# Side-chain replacements in a minibinder against a bacterial cytochrome c

The target is cytochrome c from a Gammaproteobacteria bacterium: MSVRLTLLSFAASSMILSSGIASADEGAIGYRQKVMDAVGGTMQAMVAIAKQEVPHGAHLKVHAANMAGLASIAGDVFPAGSGGGDSDALPAIWTDAAGFQERLDAFQAAATQLDAVVSSGDMSKFGEALGGLGQSCKGCHDNFKAE

The starting design is a 94-residue minibinder: SKNSEPSDFYQATYIYGLLMKLKNSDDKEEKKEVFKEIASLLRKLMKKNKDNPKKVSNYQEVLDILEDYYDPSMAGEPGSEEDLRKMIDLLFAQ

Folding the sequences together gives this model.
Amino acid sequence: MSVRLTLLSFAASSMILSSGIASADEGAIGYRQKVMDAVGGTMQAMVAIAKQEVPHGAHLKVHAANMAGLASIAGDVFPAGSGGGDSDALPAIWTDAAGFQERLDAFQAAATQLDAVVSSGDMSKFGEALGGLGQSCKGCHDNFKAE
Amino acid sequence: SKNSEPSDFYQATYIYGLLMKLKNSDDKEEKKEVFKEIASLLRKLMKKNKDNPKKVSNYQEVLDILEDYYDPSMAGEPGSEEDLRKMIDLLFAQ
């Protein structure tokens, strides 16, 4: 702790509270990972229901609403300066901000569409909407996450 | 690579959506286009995963079932619910 705190804060401040600086970068990266884990887990749960591995079709409205909620905050978890360390986020997120925003918009649109389909009760379009969400996830990960 | 596993899962989810579109469509021209897209994506997955014989075998079997029972240019019986479920299971068998 003390060595890392000293090194991280040495140039930035009186080096005394560098725990905050290191914690801010680690905190942002860690939080982003947890948000992405929630997105991934929600996606896997919906796919398990779609595959009929479990008889929980009624849970889809919870998962779809949760995914739309997660999509609404996904852009907030990439603050400038959070692209180092153990992060899998590629620098392109910040150097091609317009391209990244386009992928975020596609994810938000796909999650909103899935939620609308599930909420309407017209489940004949559920598979296509879930597929569209999968495509939006792939589009962002392929271009902005390290392999 | 380990980091490409989530990408394959998302691609499989998109293919699942296309399978549902193929099943549910009454438009023969749309079915032809969707069928071609599914087949193309499966071949790309096999090429991407050429060093993983189990994945290649699974995707090839999905493609075989698709071509045998879901080709909209053929006049045969439509694929059964069992065939569809098998394709879905193989598609996500990772």
């Amino acid at each position: 702790m003390s060595v890392r705190l000293t090194l991280l804060s040495f140039a930035a401040s009186s080096m005394i509270l560098s725990s905050g600086i290191a914690s801010a970068d680690e905190g942002a990266i860690g939080y982003r990972q947890k948000v992405m884990d929630a997105v991934g887990g929600t996606m896997q749960a919906m796919v398990a229901i779609a595959k009929q591995e479990v008889p929980h079709g009624a849970h889809l409205k919870v998962h779809a609403a949760n995914m739309a909620g997660l999509a609404s905050i996904a852009g907030d978890v990439f603050p400038a300066g959070s692209g180092g360390g153990d992060s899998d986020a590629l620098p392109a997120i910040w150097t091609d901000a317009a391209g990244f925003q386009e992928r975020l918009d596609a994810f938000q649109a796909a999650a909103t569409q899935l939620d609308a389909v599930v909420s309407s009760g017209d489940m004949s379009k559920f598979g296509e909407a879930l597929g569209g969400l999968g495509q939006s996830c792939k589009g962002c990960h392929d271009n902005f996450k390290a392999e | 690579s380990k980091n490409s596993e989530p990408s394959d899962f998302y691609q499989a989810t998109y293919i699942y959506g296309l399978l549902m579109k193929l099943k549910n469509s009454d438009d023969k021209e749309e079915k032809k286009e969707v069928f071609k897209e599914i087949a193309s994506l499966l071949r790309k997955l096999m090429k991407k995963n050429k060093d993983n014989p189990k994945k290649v075998s699974n995707y090839q079997e999905v493609l075989d079932i698709l071509e045998d029972y879901y080709d909209p240019s053929m006049a045969g019986e439509p694929g059964s619910e069992e065939d569809l479920r098998k394709m879905i299971d193989l598609l996500f068998a990772q």

The site is mostly helical. One side carries the target's Met43, Val47 and Lys51, and the other runs from Ser124 through Gly134, Lys138 and Asp142 into the tail. The binder lays helix 1 along this surface, with helix 4 near target Lys51. The structures and binding effects below, however plausible, are computed and not measured.

Each step modifies the best design so far, called the reference. Replaced residues always belong to the binder.

## Step 1: Thr13Arg/Tyr14Leu/Lys21His/Arg85Phe

Thr13 rests on target Met43, Leu130 and Gly134, Tyr14 on Gln135, and Lys21 on Glu128, while Arg85 hydrogen-bonds to Gln52 and the Lys51 backbone. Modelling places this variant far below the reference. It finds no reliable binding position. Arginine may overcrowd the nonpolar spot beneath position 13, but any of the replacements could contribute.

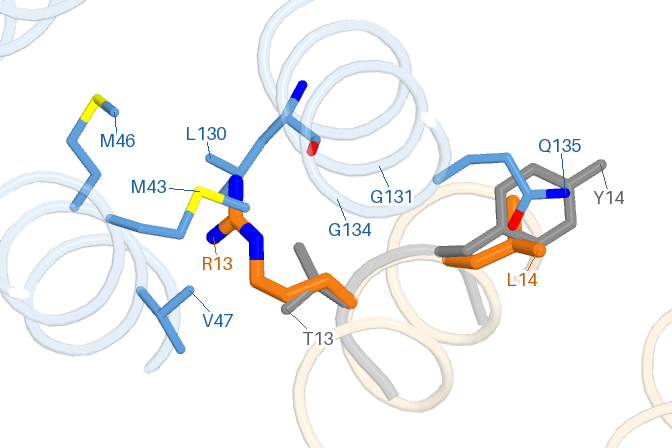
Thr13Arg and Tyr14Leu, overlaid on the earlier pose near Met43, Leu130 and Gln135, with old side chains gray, new ones orange and target residues blue. In every panel, a dashed line is a polar contact in that particular model; the text counts only contacts that most of the models share.

## Step 2: Phe9Val

Phe9 lies against target Met43, Gln44 and Val47. If you put valine here, predicted binding falls sharply. Valine only grazes Gln44, so it is probably too short to cover the hydrophobic patch.

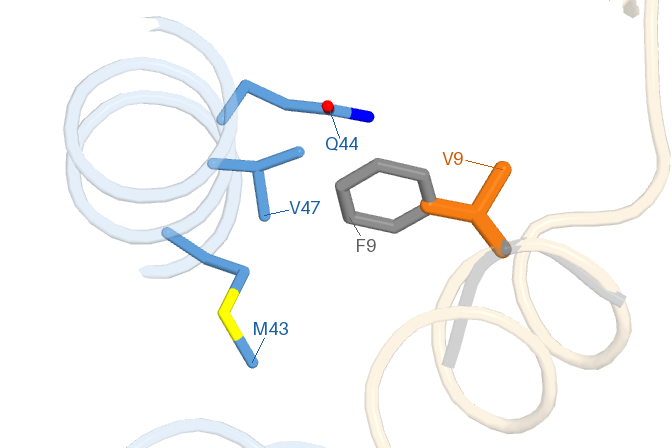
Phe9Val beside target Met43, Gln44 and Val47.

## Step 3: Pro6Glu/Asp8Asn

Neither Pro6 nor Asp8 has a lasting target contact. With these replacements, the modelled interaction is reinforced, and the variant becomes the reference. Glu6 forms a salt bridge with target Lys145, which binder Asn3 now touches too, while Asn8 stays out of contact. The bridge is a plausible contributor, though its effect is not isolated.

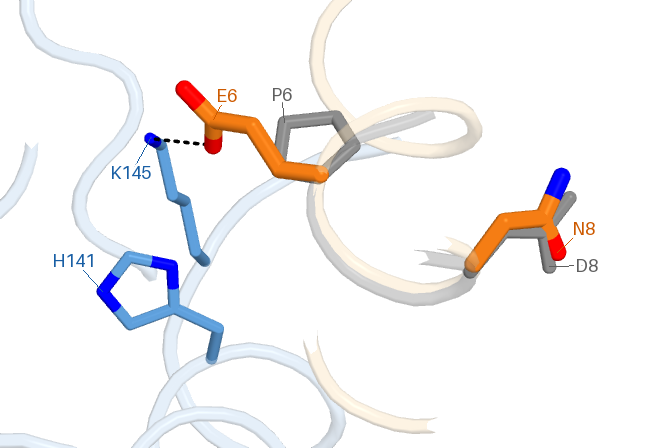
Pro6Glu and Asp8Asn, with target His141 and Lys145.

## Step 4: Tyr14Trp

Tyr14 now sits against target Gly131 and Gln135. Predicted binding after this replacement improves, and Trp14 is carried forward. The indole spans Gln135 and Lys138, probably covering more of their aliphatic stems. Nearby, binder Gln11 gains a hydrogen bond to Lys138, and Tyr10 reaches target Met43.

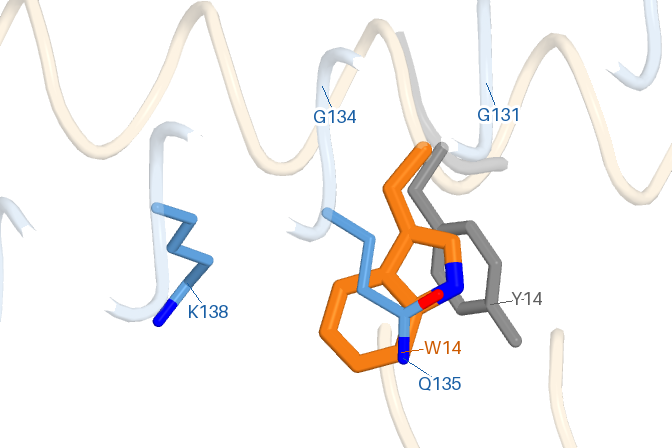
Tyr14Trp with target Gly131, Gln135 and Lys138.

## Step 5: Glu6Arg/Phe9Leu/Tyr10Phe/Tyr16Trp

Glu6 pairs with target Lys145 and Phe9 covers the Met43 patch. Tyr10 contacts Met43, Cys137, Lys138 and His141, and Tyr16 meets Ala50 and Gly127. Together, the replacements tend to worsen computed binding.

Leu9 and Phe10 keep their predecessors' partners, Trp16 trades Gly127 for Lys51, and Arg6 turns to target Asp37. Binder Ser7 and Lys21 lose polar links to Asp142 and Glu128, so the cost may be spread around.

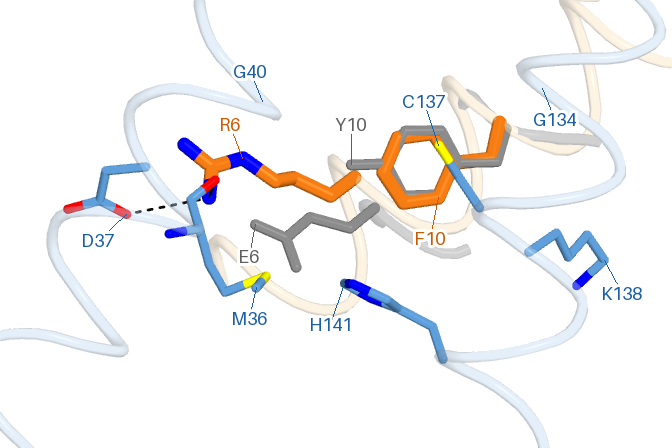
Tyr10Phe and Glu6Arg with target Asp37, Cys137, Lys138 and His141.

## Step 6: Glu6Arg/Trp14Tyr

Here the replaced residues are Glu6, bridged to target Lys145, and Trp14, lying over Gln135 and Lys138. The calculation puts the variant below the reference. Arg6 brings a positive charge close to Lys145, and Tyr14 returns to Gly131 and Gln135. Repulsion and the loss of tryptophan's coverage could both matter.

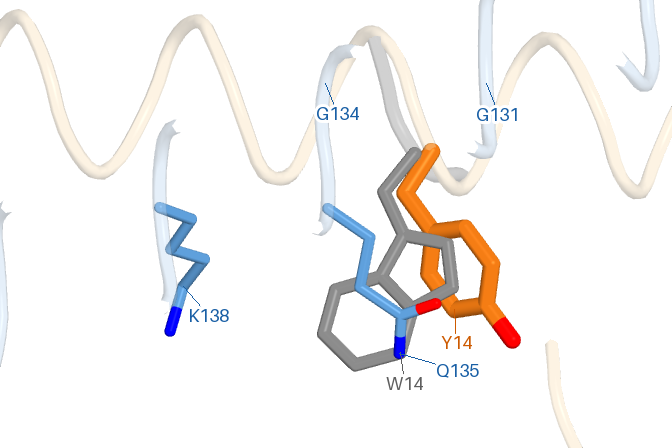
Trp14Tyr with target Gly131, Gln135 and Lys138.

## Step 7: Glu6Thr/Phe92Tyr

Glu6 holds target Lys145, while Phe92 in helix 4 leans on Val47 and Lys51. If you make both replacements, expected binding stays about the same, and the reference stands. Tyr92 keeps both partners, whereas Thr6 merely brushes His141. The salt bridge seems dispensable, unless another change compensates.

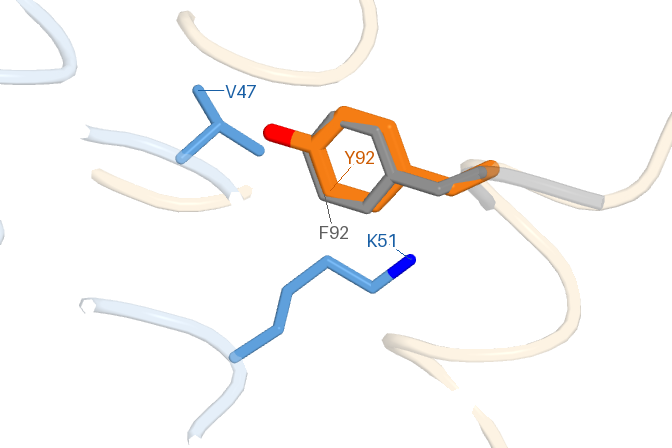
Phe92Tyr against target Val47 and Lys51.

## Step 8: Ser7Asp/Gln11Thr/Trp14Tyr/Arg85Gln

Ser7 hydrogen-bonds to target Asp142, Gln11 to Lys138, and Arg85 to the Lys51 backbone, while Trp14 covers Gln135 and Lys138. The modelled interaction is essentially undisturbed, so nothing is adopted.

Asp7 bridges to Lys138 but sits near the like-charged Asp142. Thr11 touches Lys138 without the hydrogen bond, Tyr14 retains only Gln135, and Gln85 preserves the backbone bond. Gains and losses may cancel.

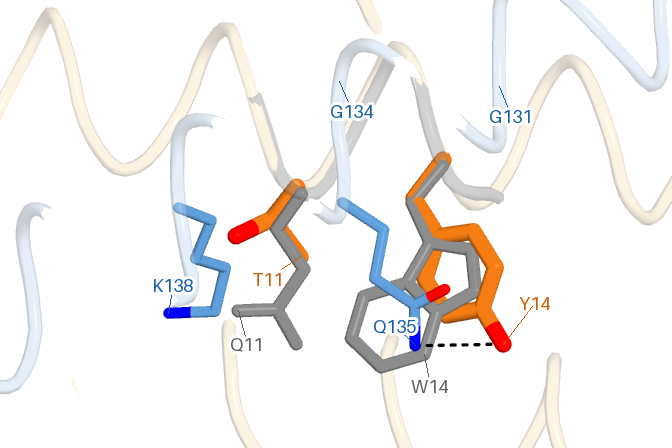
Trp14Tyr and Gln11Thr near target Gln135 and Lys138.

## Step 9: Ser7Arg/Tyr10Glu/Gln11Thr/Thr13Val

Ser7 and Gln11 hydrogen-bond to target Asp142 and Lys138. Tyr10 contacts Met43, Cys137, Lys138 and His141, and Thr13 meets Met43, Val47, Leu130 and Gly134. Predicted binding after these replacements is stronger, and all of them enter the reference.

Arg7 forms a salt bridge with Asp142 and hydrogen-bonds to the backbone of His141, Lys145 and Ala146. Glu10 gives up Met43 but adds a hydrogen bond to His141. Thr11 stays on Lys138, and Val13 on Leu130 and Gly134. The new polar network around the helix end is the likeliest explanation, since a guanidinium group can serve a carboxylate and several carbonyls at once.

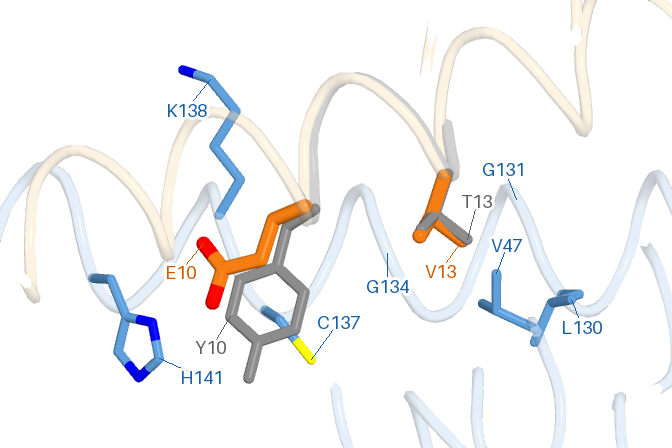
Tyr10Glu and Thr13Val with target Leu130, Gly134, Lys138 and His141.

## Step 10: Glu10Tyr/Trp14Glu/Glu29Lys/Pro72Val

Glu10 hydrogen-bonds to target His141, and Trp14 covers Gln135 and Lys138. Glu29 and Pro72 have no persistent target contact. This combination tends to weaken modelled binding. Tyr10 regains Met43 but lacks the His141 bond, and Glu14 touches only Gln135. Those losses seem the likelier cause, as Lys29 and Val72 remain out of contact.

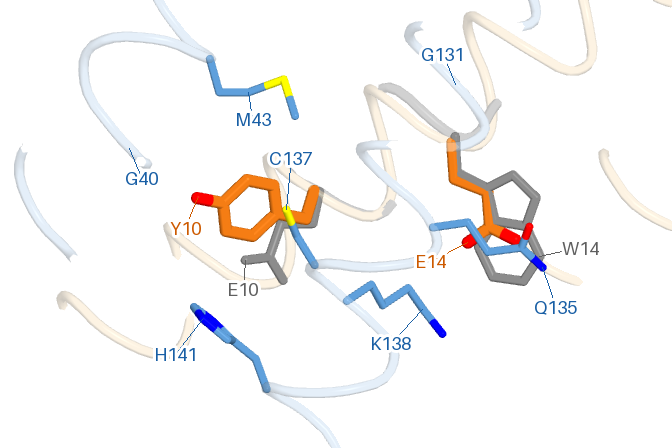
Glu10Tyr and Trp14Glu with target Met43, Gln135, Lys138 and His141.

## Step 11: Glu6Gln/Tyr16Phe/Lys21Asp/Phe92Arg

Glu6 pairs with target Lys145, Tyr16 touches Ala50, Lys21 lies against Glu128, and Phe92 covers Val47 and Lys51. The prediction places this variant far below the reference.

Gln6 only skims His141, and Phe16 adds Lys51. Asp21 now faces the acidic Glu128, while Arg92 leaves Val47 and approaches the basic Lys51. Repulsion and lost hydrophobic packing probably add up, and binder Asn24 also loses its bond to the Ser124 backbone.

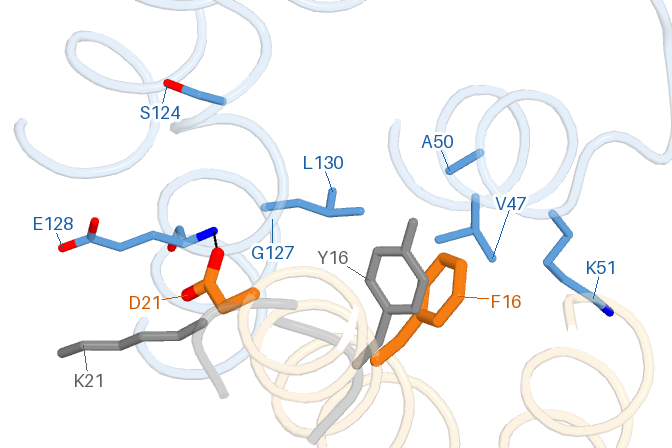
Tyr16Phe and Lys21Asp near target Ala50, Lys51 and Glu128.

## Step 12: Glu6Lys/Arg7Lys/Trp14Gln/Gly17Glu

Glu6 and Arg7 engage target Lys145 and Asp142, Trp14 covers Gln135 and Lys138, and Gly17 lightly touches Gly127, Glu128 and Gly131. If you make these replacements, predicted binding drops steeply. No dependable pose emerges, so the causes are conjecture. Lysine cannot match arginine's hydrogen-bonding reach, and Glu17 may be both cramped and repelled by Glu128.

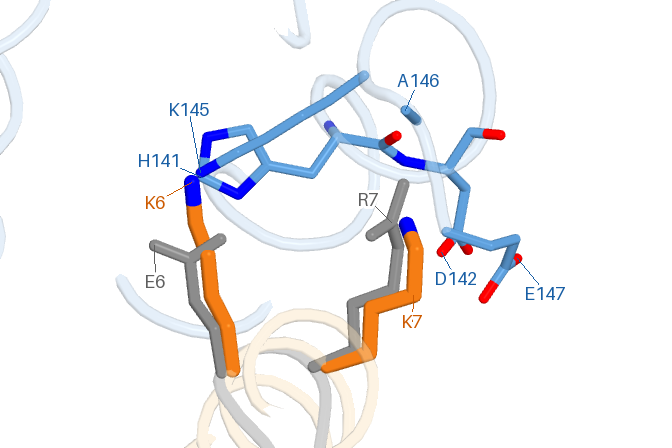
Arg7Lys and Glu6Lys, overlaid on the earlier pose near target His141, Asp142 and Lys145.

## Step 13: Glu6Gln

Glu6, the salt-bridge partner of target Lys145, is replaced alone this time. The computed interaction is largely undisturbed, and the reference keeps glutamate. Gln6 hydrogen-bonds to the same lysine, so a neutral polar partner apparently suffices. This replacement is therefore unlikely to explain step 11 by itself.

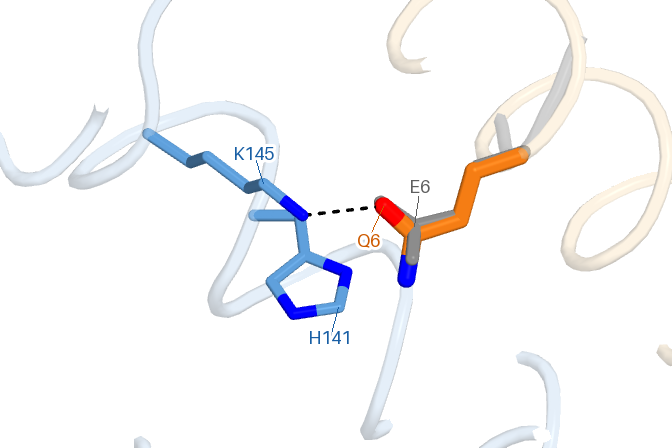
Glu6Gln beside target His141 and Lys145.

## Step 14: Asn3Asp/Glu6Trp/Asp89Glu/Phe92Leu

Asn3 hydrogen-bonds to target Asp88 and the Ala146 backbone, and Glu6 pairs with Lys145. Asp89 grazes Lys51, while Phe92 covers Val47 and Lys51. Predicted binding after these replacements is reduced.

Asp3 takes over the Lys145 bridge but loses both hydrogen bonds, and Trp6 lies on Gly40, Met43 and Gln44. Glu89 changes little, and Leu92 keeps both partners, adding a backbone hydrogen bond to Lys51. The lost Asn3 bonds may matter, but the contacts give no clear answer.

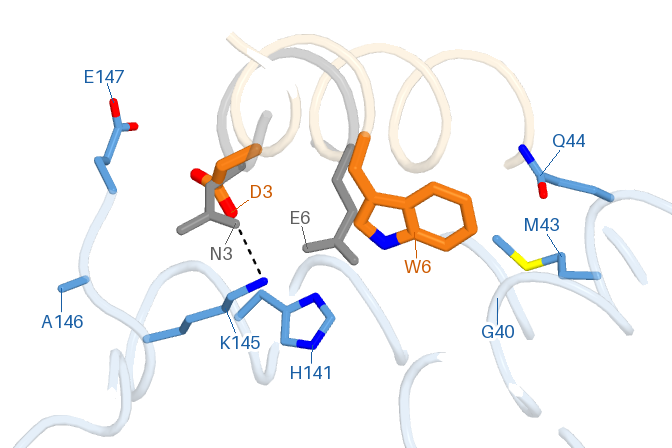
Asn3Asp and Glu6Trp with target Met43, Gln44, Lys145 and Glu147.

## Step 15: Val13Thr

Val13 sits on target Leu130 and Gly134. Restoring threonine tends to leave modelled binding alone, and valine stays. Thr13 keeps both contacts and adds Met43. Either small, beta-branched residue seems to fit, which suggests that the gain in step 9 comes from the other replacements.

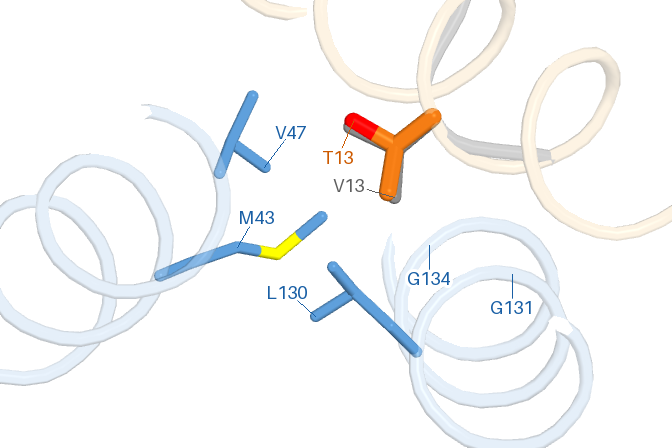
Val13Thr with target Met43, Leu130 and Gly134.

## Step 16: Phe9Ile/Arg85Lys/Asp89Thr/Phe92Ala

Phe9 covers target Met43, Gln44 and Val47, and Phe92 covers Val47 and Lys51. Arg85 and Asp89 only brush the Lys51 region. Modelling ranks this variant below the reference. Ile9, Lys85 and Thr89 make no stable contact, and Ala92 retains only Lys51. Removing both aromatic rings from Val47 is the probable cost, consistent with step 2.

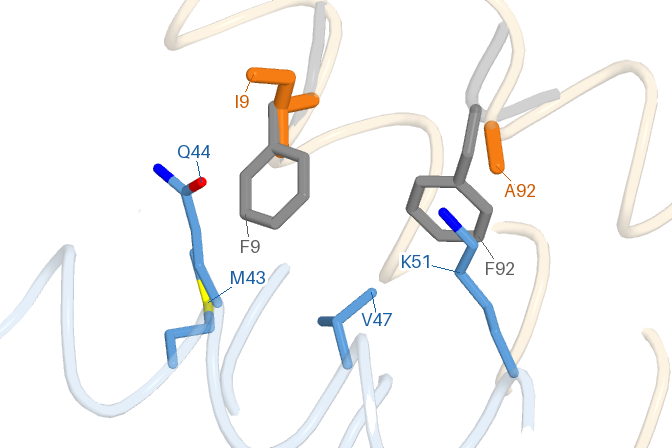
Phe9Ile and Phe92Ala with target Met43, Val47 and Lys51.

## Step 17: Ile88Leu

Binder Ile88 rests against target Lys51. If you substitute leucine, predicted binding hardly moves, and the reference is retained. Leu88 makes only glancing contact with the lysine, suggesting that close packing here contributes little.

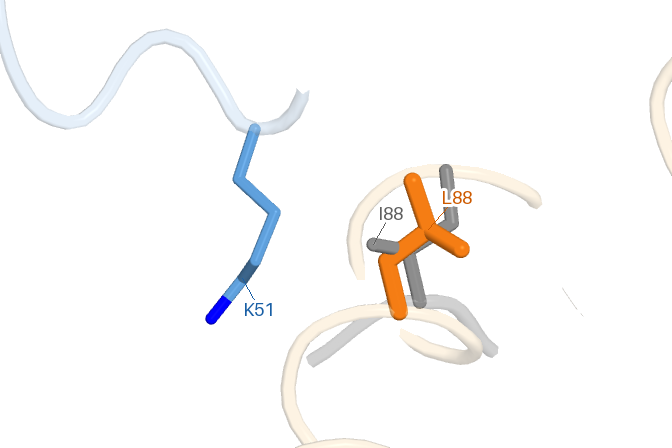
Ile88Leu beside target Lys51.

## The final design

The best design is the one from step 9, carrying Pro6Glu/Ser7Arg/Asp8Asn/Tyr10Glu/Gln11Thr/Thr13Val/Tyr14Trp. It is predicted to bind far better than the start, with a confidently modelled interface.

Its sequence is: SKNSEERNFETAVWIYGLLMKLKNSDDKEEKKEVFKEIASLLRKLMKKNKDNPKKVSNYQEVLDILEDYYDPSMAGEPGSEEDLRKMIDLLFAQ

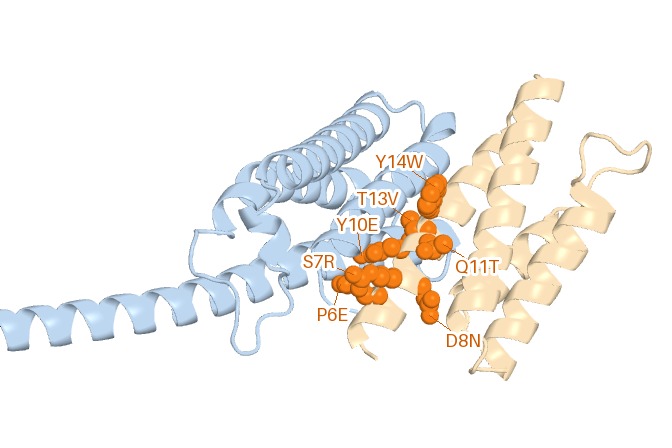
The final complex, with the target pale blue, the binder pale orange and the side chains that differ from the start as orange spheres.

## What this target wants

The predictions favor large hydrophobic side chains over target Met43 and Val47. Phenylalanine at binder position 9 has the clearest support, and phenylalanine or tyrosine suits position 92. Along the other target helix, they favor valine or threonine at 13, facing Leu130 and Gly134, and tryptophan at 14, across Gln135 and Lys138.

Toward the target's tail, the favored contacts are polar. Arg7 engages Asp142 and the nearby backbone, and Glu10 bonds to His141, though these two are only tested alongside other replacements. Glutamate and glutamine at 6 serve Lys145 about equally.

The predictions argue against short, beta-branched residues at 9. More tentatively, because the evidence comes from combined replacements, they disfavor bulky charged residues at 13 and 17, positive charges at 6 and 92 near the target's lysines, and an acid at 21 beside Glu128.